# Side-chain swaps in a minibinder against an acyl-CoA-binding protein homolog

The target was a eukaryotic acyl-CoA-binding protein homolog.

Target sequence: MVSEQFNAAAEKVKSLTKRPSDDEFLQLYALFKQASVGDNDTAKPGLLDLKGKAKWEAWNKQKGKSSEAAQQEYITFVEGLVAKYA

Starting binder sequence: QNLQPRPGESEAALRARIVSFLEDYYDAGIHLSEELIRKHAIGFTEEQLEFMFREAARIARAQ

Backbone model:
């Protein structure tokens, strides 16, 4: 279960006029998955799926982090993106 | 942001870039409005834009 503040942060990313970098999207993805799903218990993607592997690894690095902590980190990270790209 | 077709780029390659672009946002919990999709699709043919809308809907449903 994610907070209203978490949902509001995701909405702020929509208003950015510049696209975040691939690494910034990986961090957003990882924190979103940890907050909304929890620990990564999925099978590692095949070697030819480079983007899927990068996403899997980014989410896997968050393992053990609580939903609450991941939500706060997502919010803080988005605030940084808004300051950088606003 | 730069989804414009590139010189020499096949339709399949462009479609792959469109899907990757959409997945980045949707995987992170960020759904693009029709208005924002159109802003990123400047220079697209009608077929390319329709593909992008169909894929956005498909990806959103897969969430």

All structures and binding changes described here were predicted by a computational model, and none was measured.

## 1. Asp27Ser

Asp27Ser sent predicted binding to the target downward. In the binder's first helix, Asp27 had rested against target Tyr29 and formed a salt bridge with target Lys55. With serine, the binder could not be placed reliably, perhaps because a shorter, uncharged side chain could not replace that pairing. The starting design remained the parent sequence.

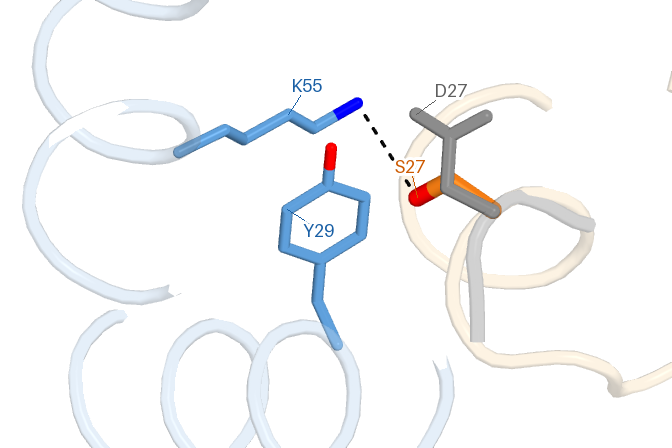
Asp27Ser near target Tyr29 and Lys55, with the old side chain in gray, the new one in orange and target residues in blue. The close-ups each come from a single predicted structure, whose polar contacts are dashed; the text follows the consensus of the predictions, so the two can differ.

## 2. Asp24Leu

Asp24Leu rendered the binder less potent in predicted binding. Asp24, also in the first helix, had formed salt bridges with target Arg19 and Lys51 and touched Phe25, while lying near the like charge of target Asp22. The variant had no dependable pose and was dropped. Hydrophobic leucine probably suited these charged surroundings poorly.

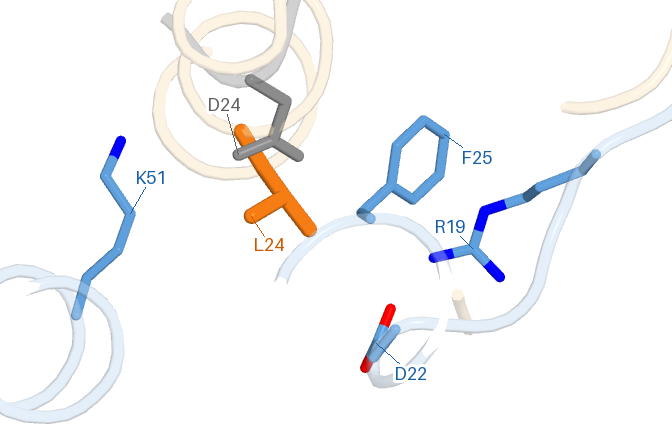
Asp24Leu among target Arg19, Asp22, Phe25 and Lys51.

## 3. Asp24Thr

According to the structural model, Asp24Thr decreased binding. Threonine was polar but lacked the charge that had paired with target Arg19 and Lys51, and the binder's placement became uncertain. Polarity alone seemed insufficient, and threonine's branching near the backbone may have disfavored the helix. Asp24 stayed.

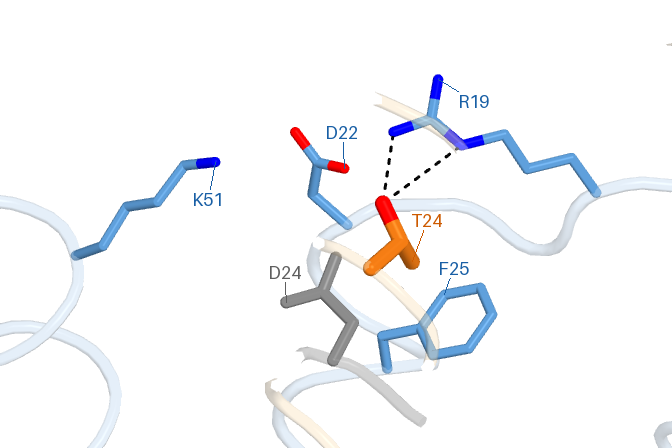
Asp24Thr with target Arg19, Asp22, Phe25 and Lys51.

## 4. Ala28His

For Ala28His, the direction of predicted binding was downward. Ala28, in the first helix, had nestled against target Leu28, its backbone hydrogen-bonded to target Tyr74. No trustworthy complex emerged with histidine, whose ring may have been too bulky for the space. Alanine was retained.

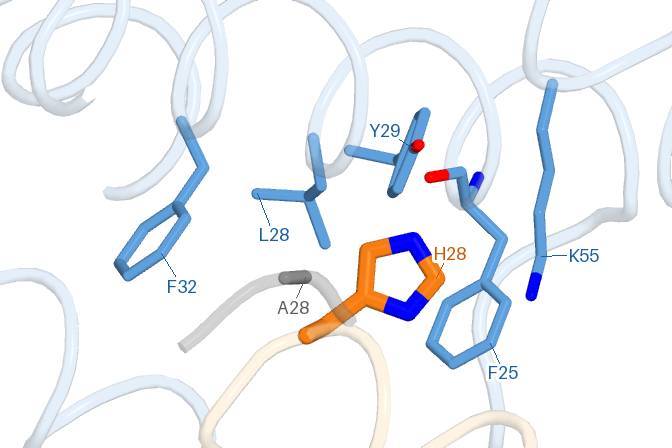
Ala28His beside target Phe25, Leu28, Tyr29, Phe32 and Lys55.

## 5. Ile30Tyr

Ile30Tyr made the design a weaker predicted binder. From the loop after the first helix, Ile30 had lain against target Ala10, Val13 and Lys14. The variant could not be positioned with confidence and was set aside. That patch plausibly fitted a compact aliphatic group better than a long aromatic one with a polar tip.

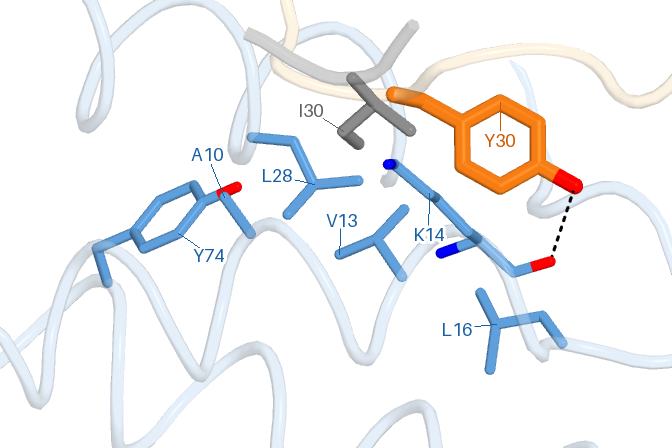
Ile30Tyr near target Ala10, Val13, Lys14, Leu16, Leu28 and Tyr74.

## 6. Asp24Asn

In the model, Asp24Asn greatly increased binding. Asparagine gave up the salt bridges to target Arg19 and Lys51 but kept the Phe25 contact and hydrogen-bonded to target Asp22. Elsewhere, binder Glu23 gained a salt bridge with target Lys51, binder Ser20 lost its backbone hydrogen bond to that lysine, and binder Gln1 gained one to target Arg19.

The likely benefit was turning repulsion from Asp22 into a hydrogen bond with little change in shape. Leucine and threonine had removed the charge too, so neutrality alone could not explain it. This variant became the parent sequence.

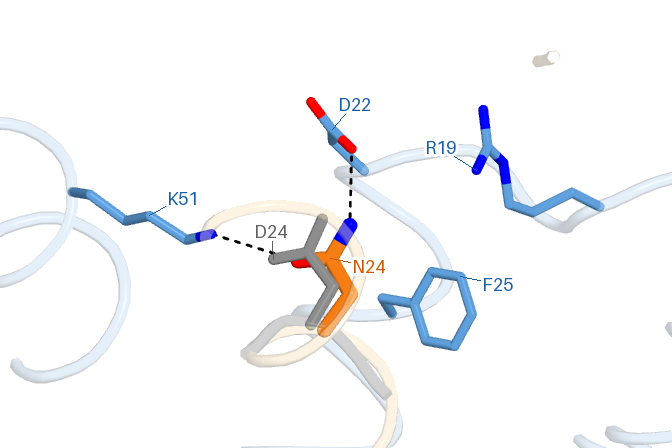
Asp24Asn among target Arg19, Asp22, Phe25 and Lys51.

## 7. Ser20Tyr

Ser20Tyr moved computed binding downward. Ser20, in the first helix, had only grazed target Lys51. Tyrosine leaned on both Lys51 and target Asp22 and hydrogen-bonded to the latter. However, binder Asn24 lost its own bond to Asp22, and binder Tyr25 lost contact with target Arg19. Those losses may have outweighed the gains, and the swap was not kept.

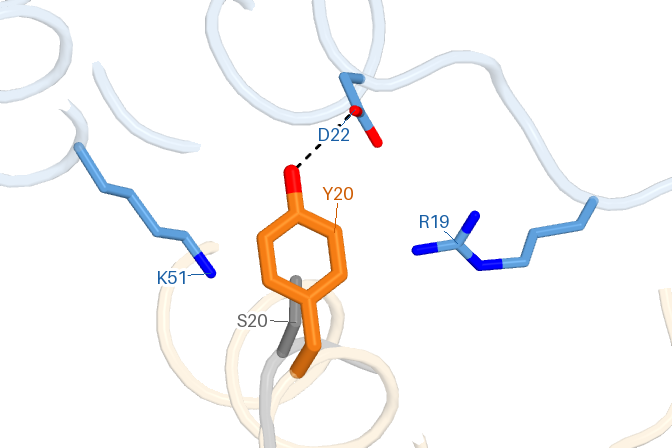
Ser20Tyr beside target Arg19, Asp22 and Lys51.

## 8. Leu36Asp

Leu36Asp rendered the binder more potent in predicted binding. Leu36, in the second helix, had touched target Lys14. Aspartate preserved that contact and added a salt bridge, the probable source of the gain. Binder Leu32 also came to rest against Lys14, while binder Gln1 lost a hydrogen bond to the backbone of target Arg19. The swap joined Asn24 in the parent sequence.

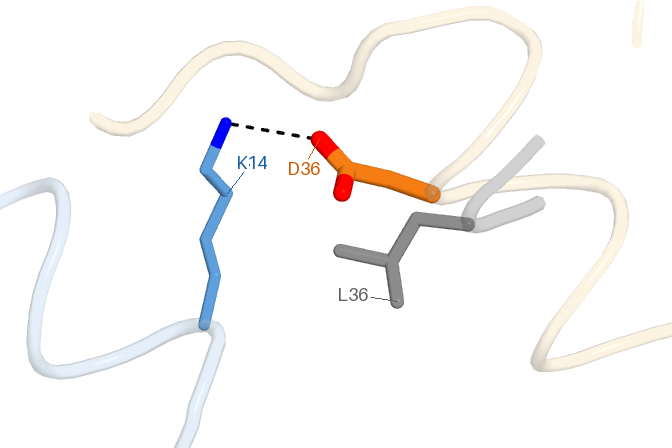
Leu36Asp next to target Lys14.

## 9. Asn24Ile, Asp27Glu and Leu32Asp

According to the model, Asn24Ile, Asp27Glu and Leu32Asp together decreased binding sharply. In the parent sequence, Asn24 had engaged target Asp22 and Phe25, Asp27 had met target Tyr29 and Lys55, and loop residue Leu32 had touched target Lys14. The variant yielded no reliable arrangement and was discarded. Losing the amide, lengthening the acid or charging the loop could each have hurt, but their effects could not be separated.

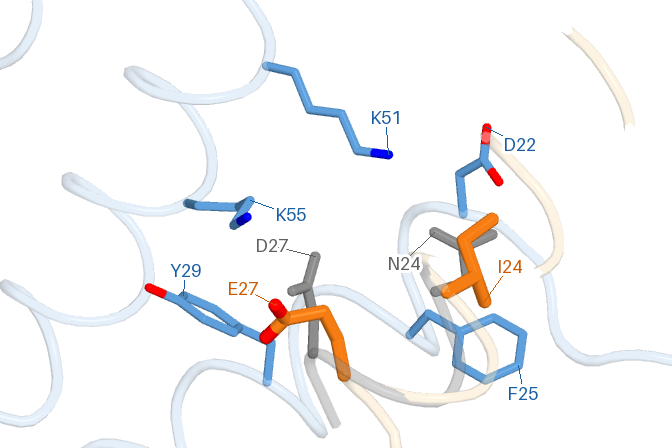
Asp27Glu and Asn24Ile, laid onto the parent sequence's pose, with target Asp22, Phe25, Tyr29, Lys51 and Lys55.

## 10. His31Tyr

His31Tyr shifted predicted binding in no clear direction. With either residue, this loop position hydrogen-bonded through its backbone to target Lys14, which probably explained why the choice of ring mattered little. The parent sequence kept histidine.

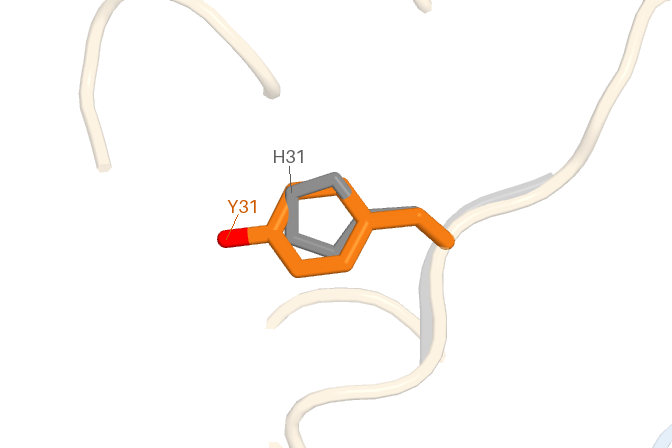
His31Tyr, with no target residue close enough to be drawn.

## 11. Ser20Asp

Ser20Asp left the binder about as potent as before in modelled binding. Where serine had just brushed target Lys51, aspartate formed a salt bridge, but it also brought negative charge near target Asp22. Attraction and repulsion may have cancelled, and the swap was not carried forward.

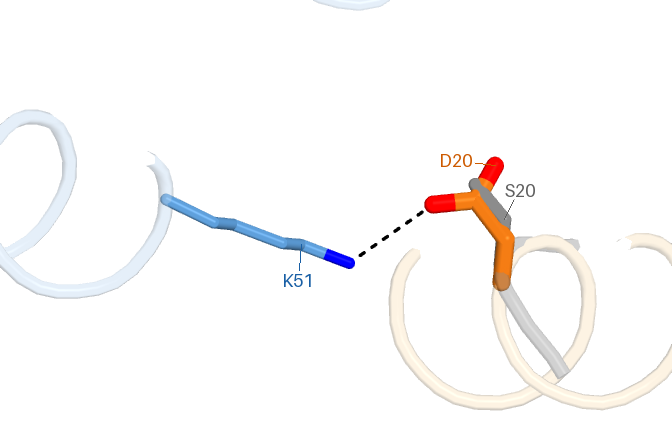
Ser20Asp beside target Lys51.

## 12. Asp27Ile

The model predicted that Asp27Ile greatly decreased binding. Isoleucine might have covered target Tyr29, but it could not reproduce aspartate's salt bridge to target Lys55, and no convincing pose was found. As with serine, the missing charge was a likely cause. Asp27 was retained.

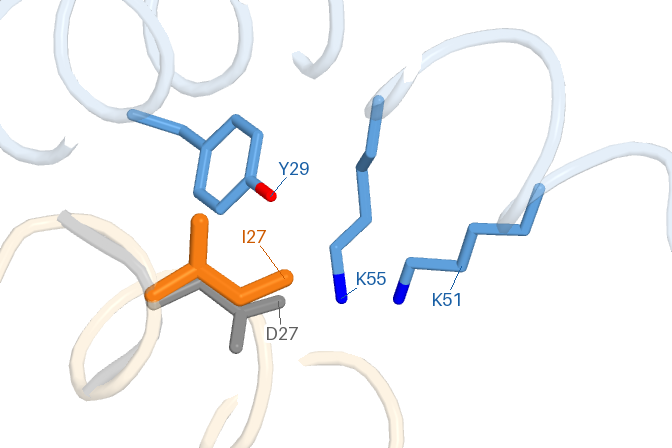
Asp27Ile, laid onto the parent sequence's pose, near target Tyr29, Lys51 and Lys55.

## 13. Ile42Ala

With Ile42Ala, predicted binding stayed roughly level. Neither residue made lasting contact with the target from this loop position, so trimming the side chain apparently cost the interface little. The parent sequence was unchanged.

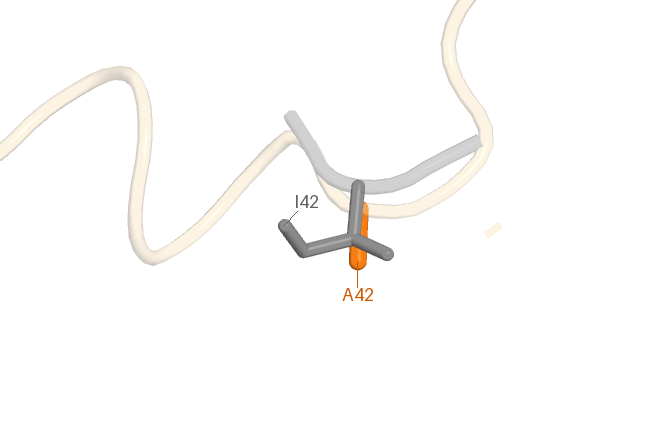
Ile42Ala, with no target residue near enough to show.

## 14. Asn24Arg

Asn24Arg made the binder less potent in computed binding. Arginine kept the contact with target Phe25 and replaced the hydrogen bond to target Asp22 with a salt bridge, but put positive charge close to target Arg19. Like the original aspartate, it seemed to attract one neighbor while repelling another. Asn24 stayed.

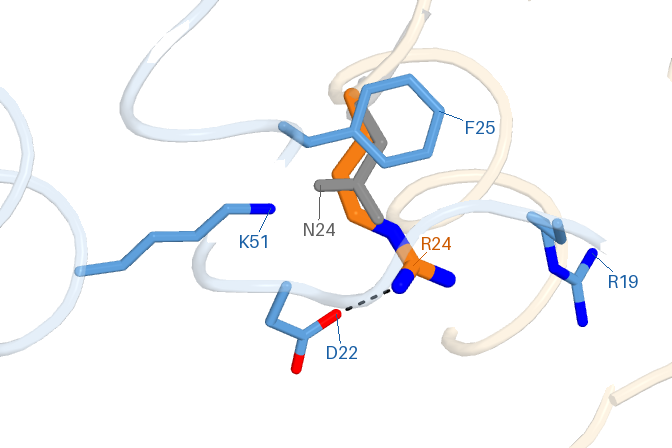
Asn24Arg among target Arg19, Asp22, Phe25 and Lys51.

## 15. Ser20Tyr, Asp36Trp and Ile37Leu

According to the structural model, Ser20Tyr, Asp36Trp and Ile37Leu together increased binding. Replacing serine's glancing contact, Tyr20 again lay against target Asp22 and Lys51 and hydrogen-bonded to Asp22. Trp36 stayed against target Lys14, trading the salt bridge for a hydrogen bond to that residue's backbone. Position 37, in the second helix, had no stable target contact before or after. Binder Asn24 lost its bond to Asp22, and binder Gln1 its backbone bond to target Arg19.

Ser20Tyr alone had been unfavorable in an earlier parent sequence, which suggested that the other swaps offset it or changed its effect. No single swap could be credited, and all three entered the parent sequence.

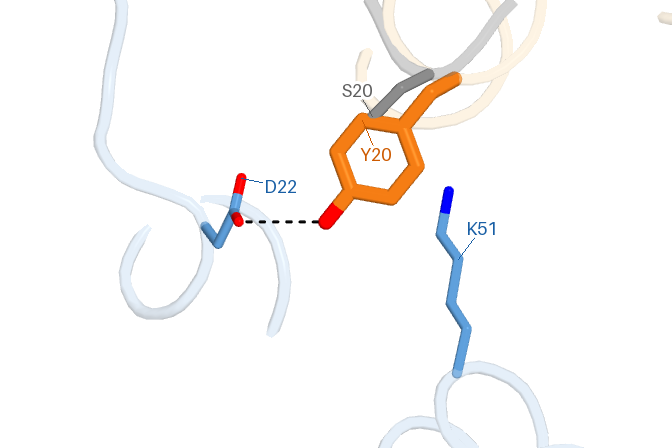
Ser20Tyr with target Asp22 and Lys51.

## 16. Asp27Tyr

Asp27Tyr took predicted binding downward. Tyrosine lay against target Tyr29 and Lys55, but the salt bridge was gone. Surface contact apparently could not make up for the charge pair, and the swap was dropped.

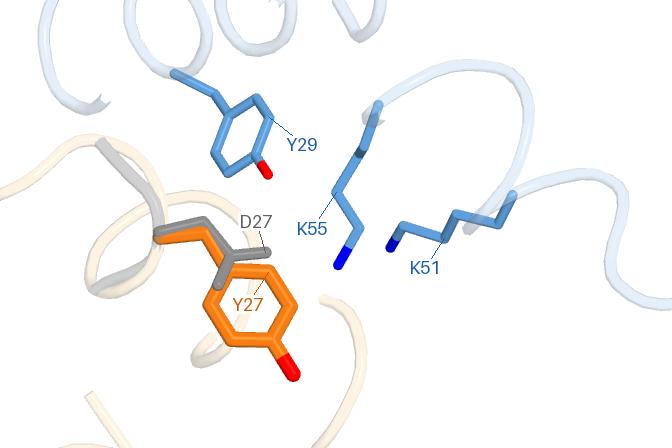
Asp27Tyr near target Tyr29, Lys51 and Lys55.

## The final design and what the target wanted

Variant 15 was the best overall, with far better predicted binding than the starting design. It differed from the start by Ser20Tyr, Asp24Asn, Leu36Trp and Ile37Leu, and its interface was modelled with confidence.

Final binder sequence: QNLQPRPGESEAALRARIVYFLENYYDAGIHLSEEWLRKHAIGFTEEQLEFMFREAARIARAQ

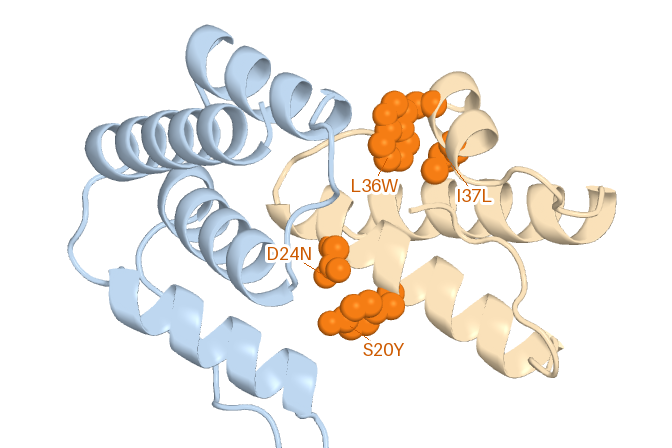
The whole final complex, with the target in pale blue, the binder in pale orange and side chains that differ from the start as orange spheres.

The predictions favored an interface carried by the binder's first helix and the following loop. They preferred aspartate at 27, against target Tyr29 and Lys55; small alanine at 28, against target Leu28; and aliphatic isoleucine at 30, on target Ala10, Val13 and Lys14. Binder Phe21 and Tyr25 also covered target Arg19, and binder Glu23 paired with target Lys51, though these positions were never varied.

At binder position 24, facing mixed charges, the predictions favored a small neutral amide. Asparagine remained on target Phe25 in the final design, even without its hydrogen bond to Asp22. At 36, they favored side chains that both touched target Lys14 and made a polar bond to it: aspartate as a single swap, or tryptophan within a combination. Tyrosine at 20 was supported only in that same combination, while the swaps at 31 and 42 made little difference.

The predictions argued against removing the acid at 27, putting bulky rings at 28 or 30, and giving position 24 a hydrophobic side chain, a threonine or a charge of either sign.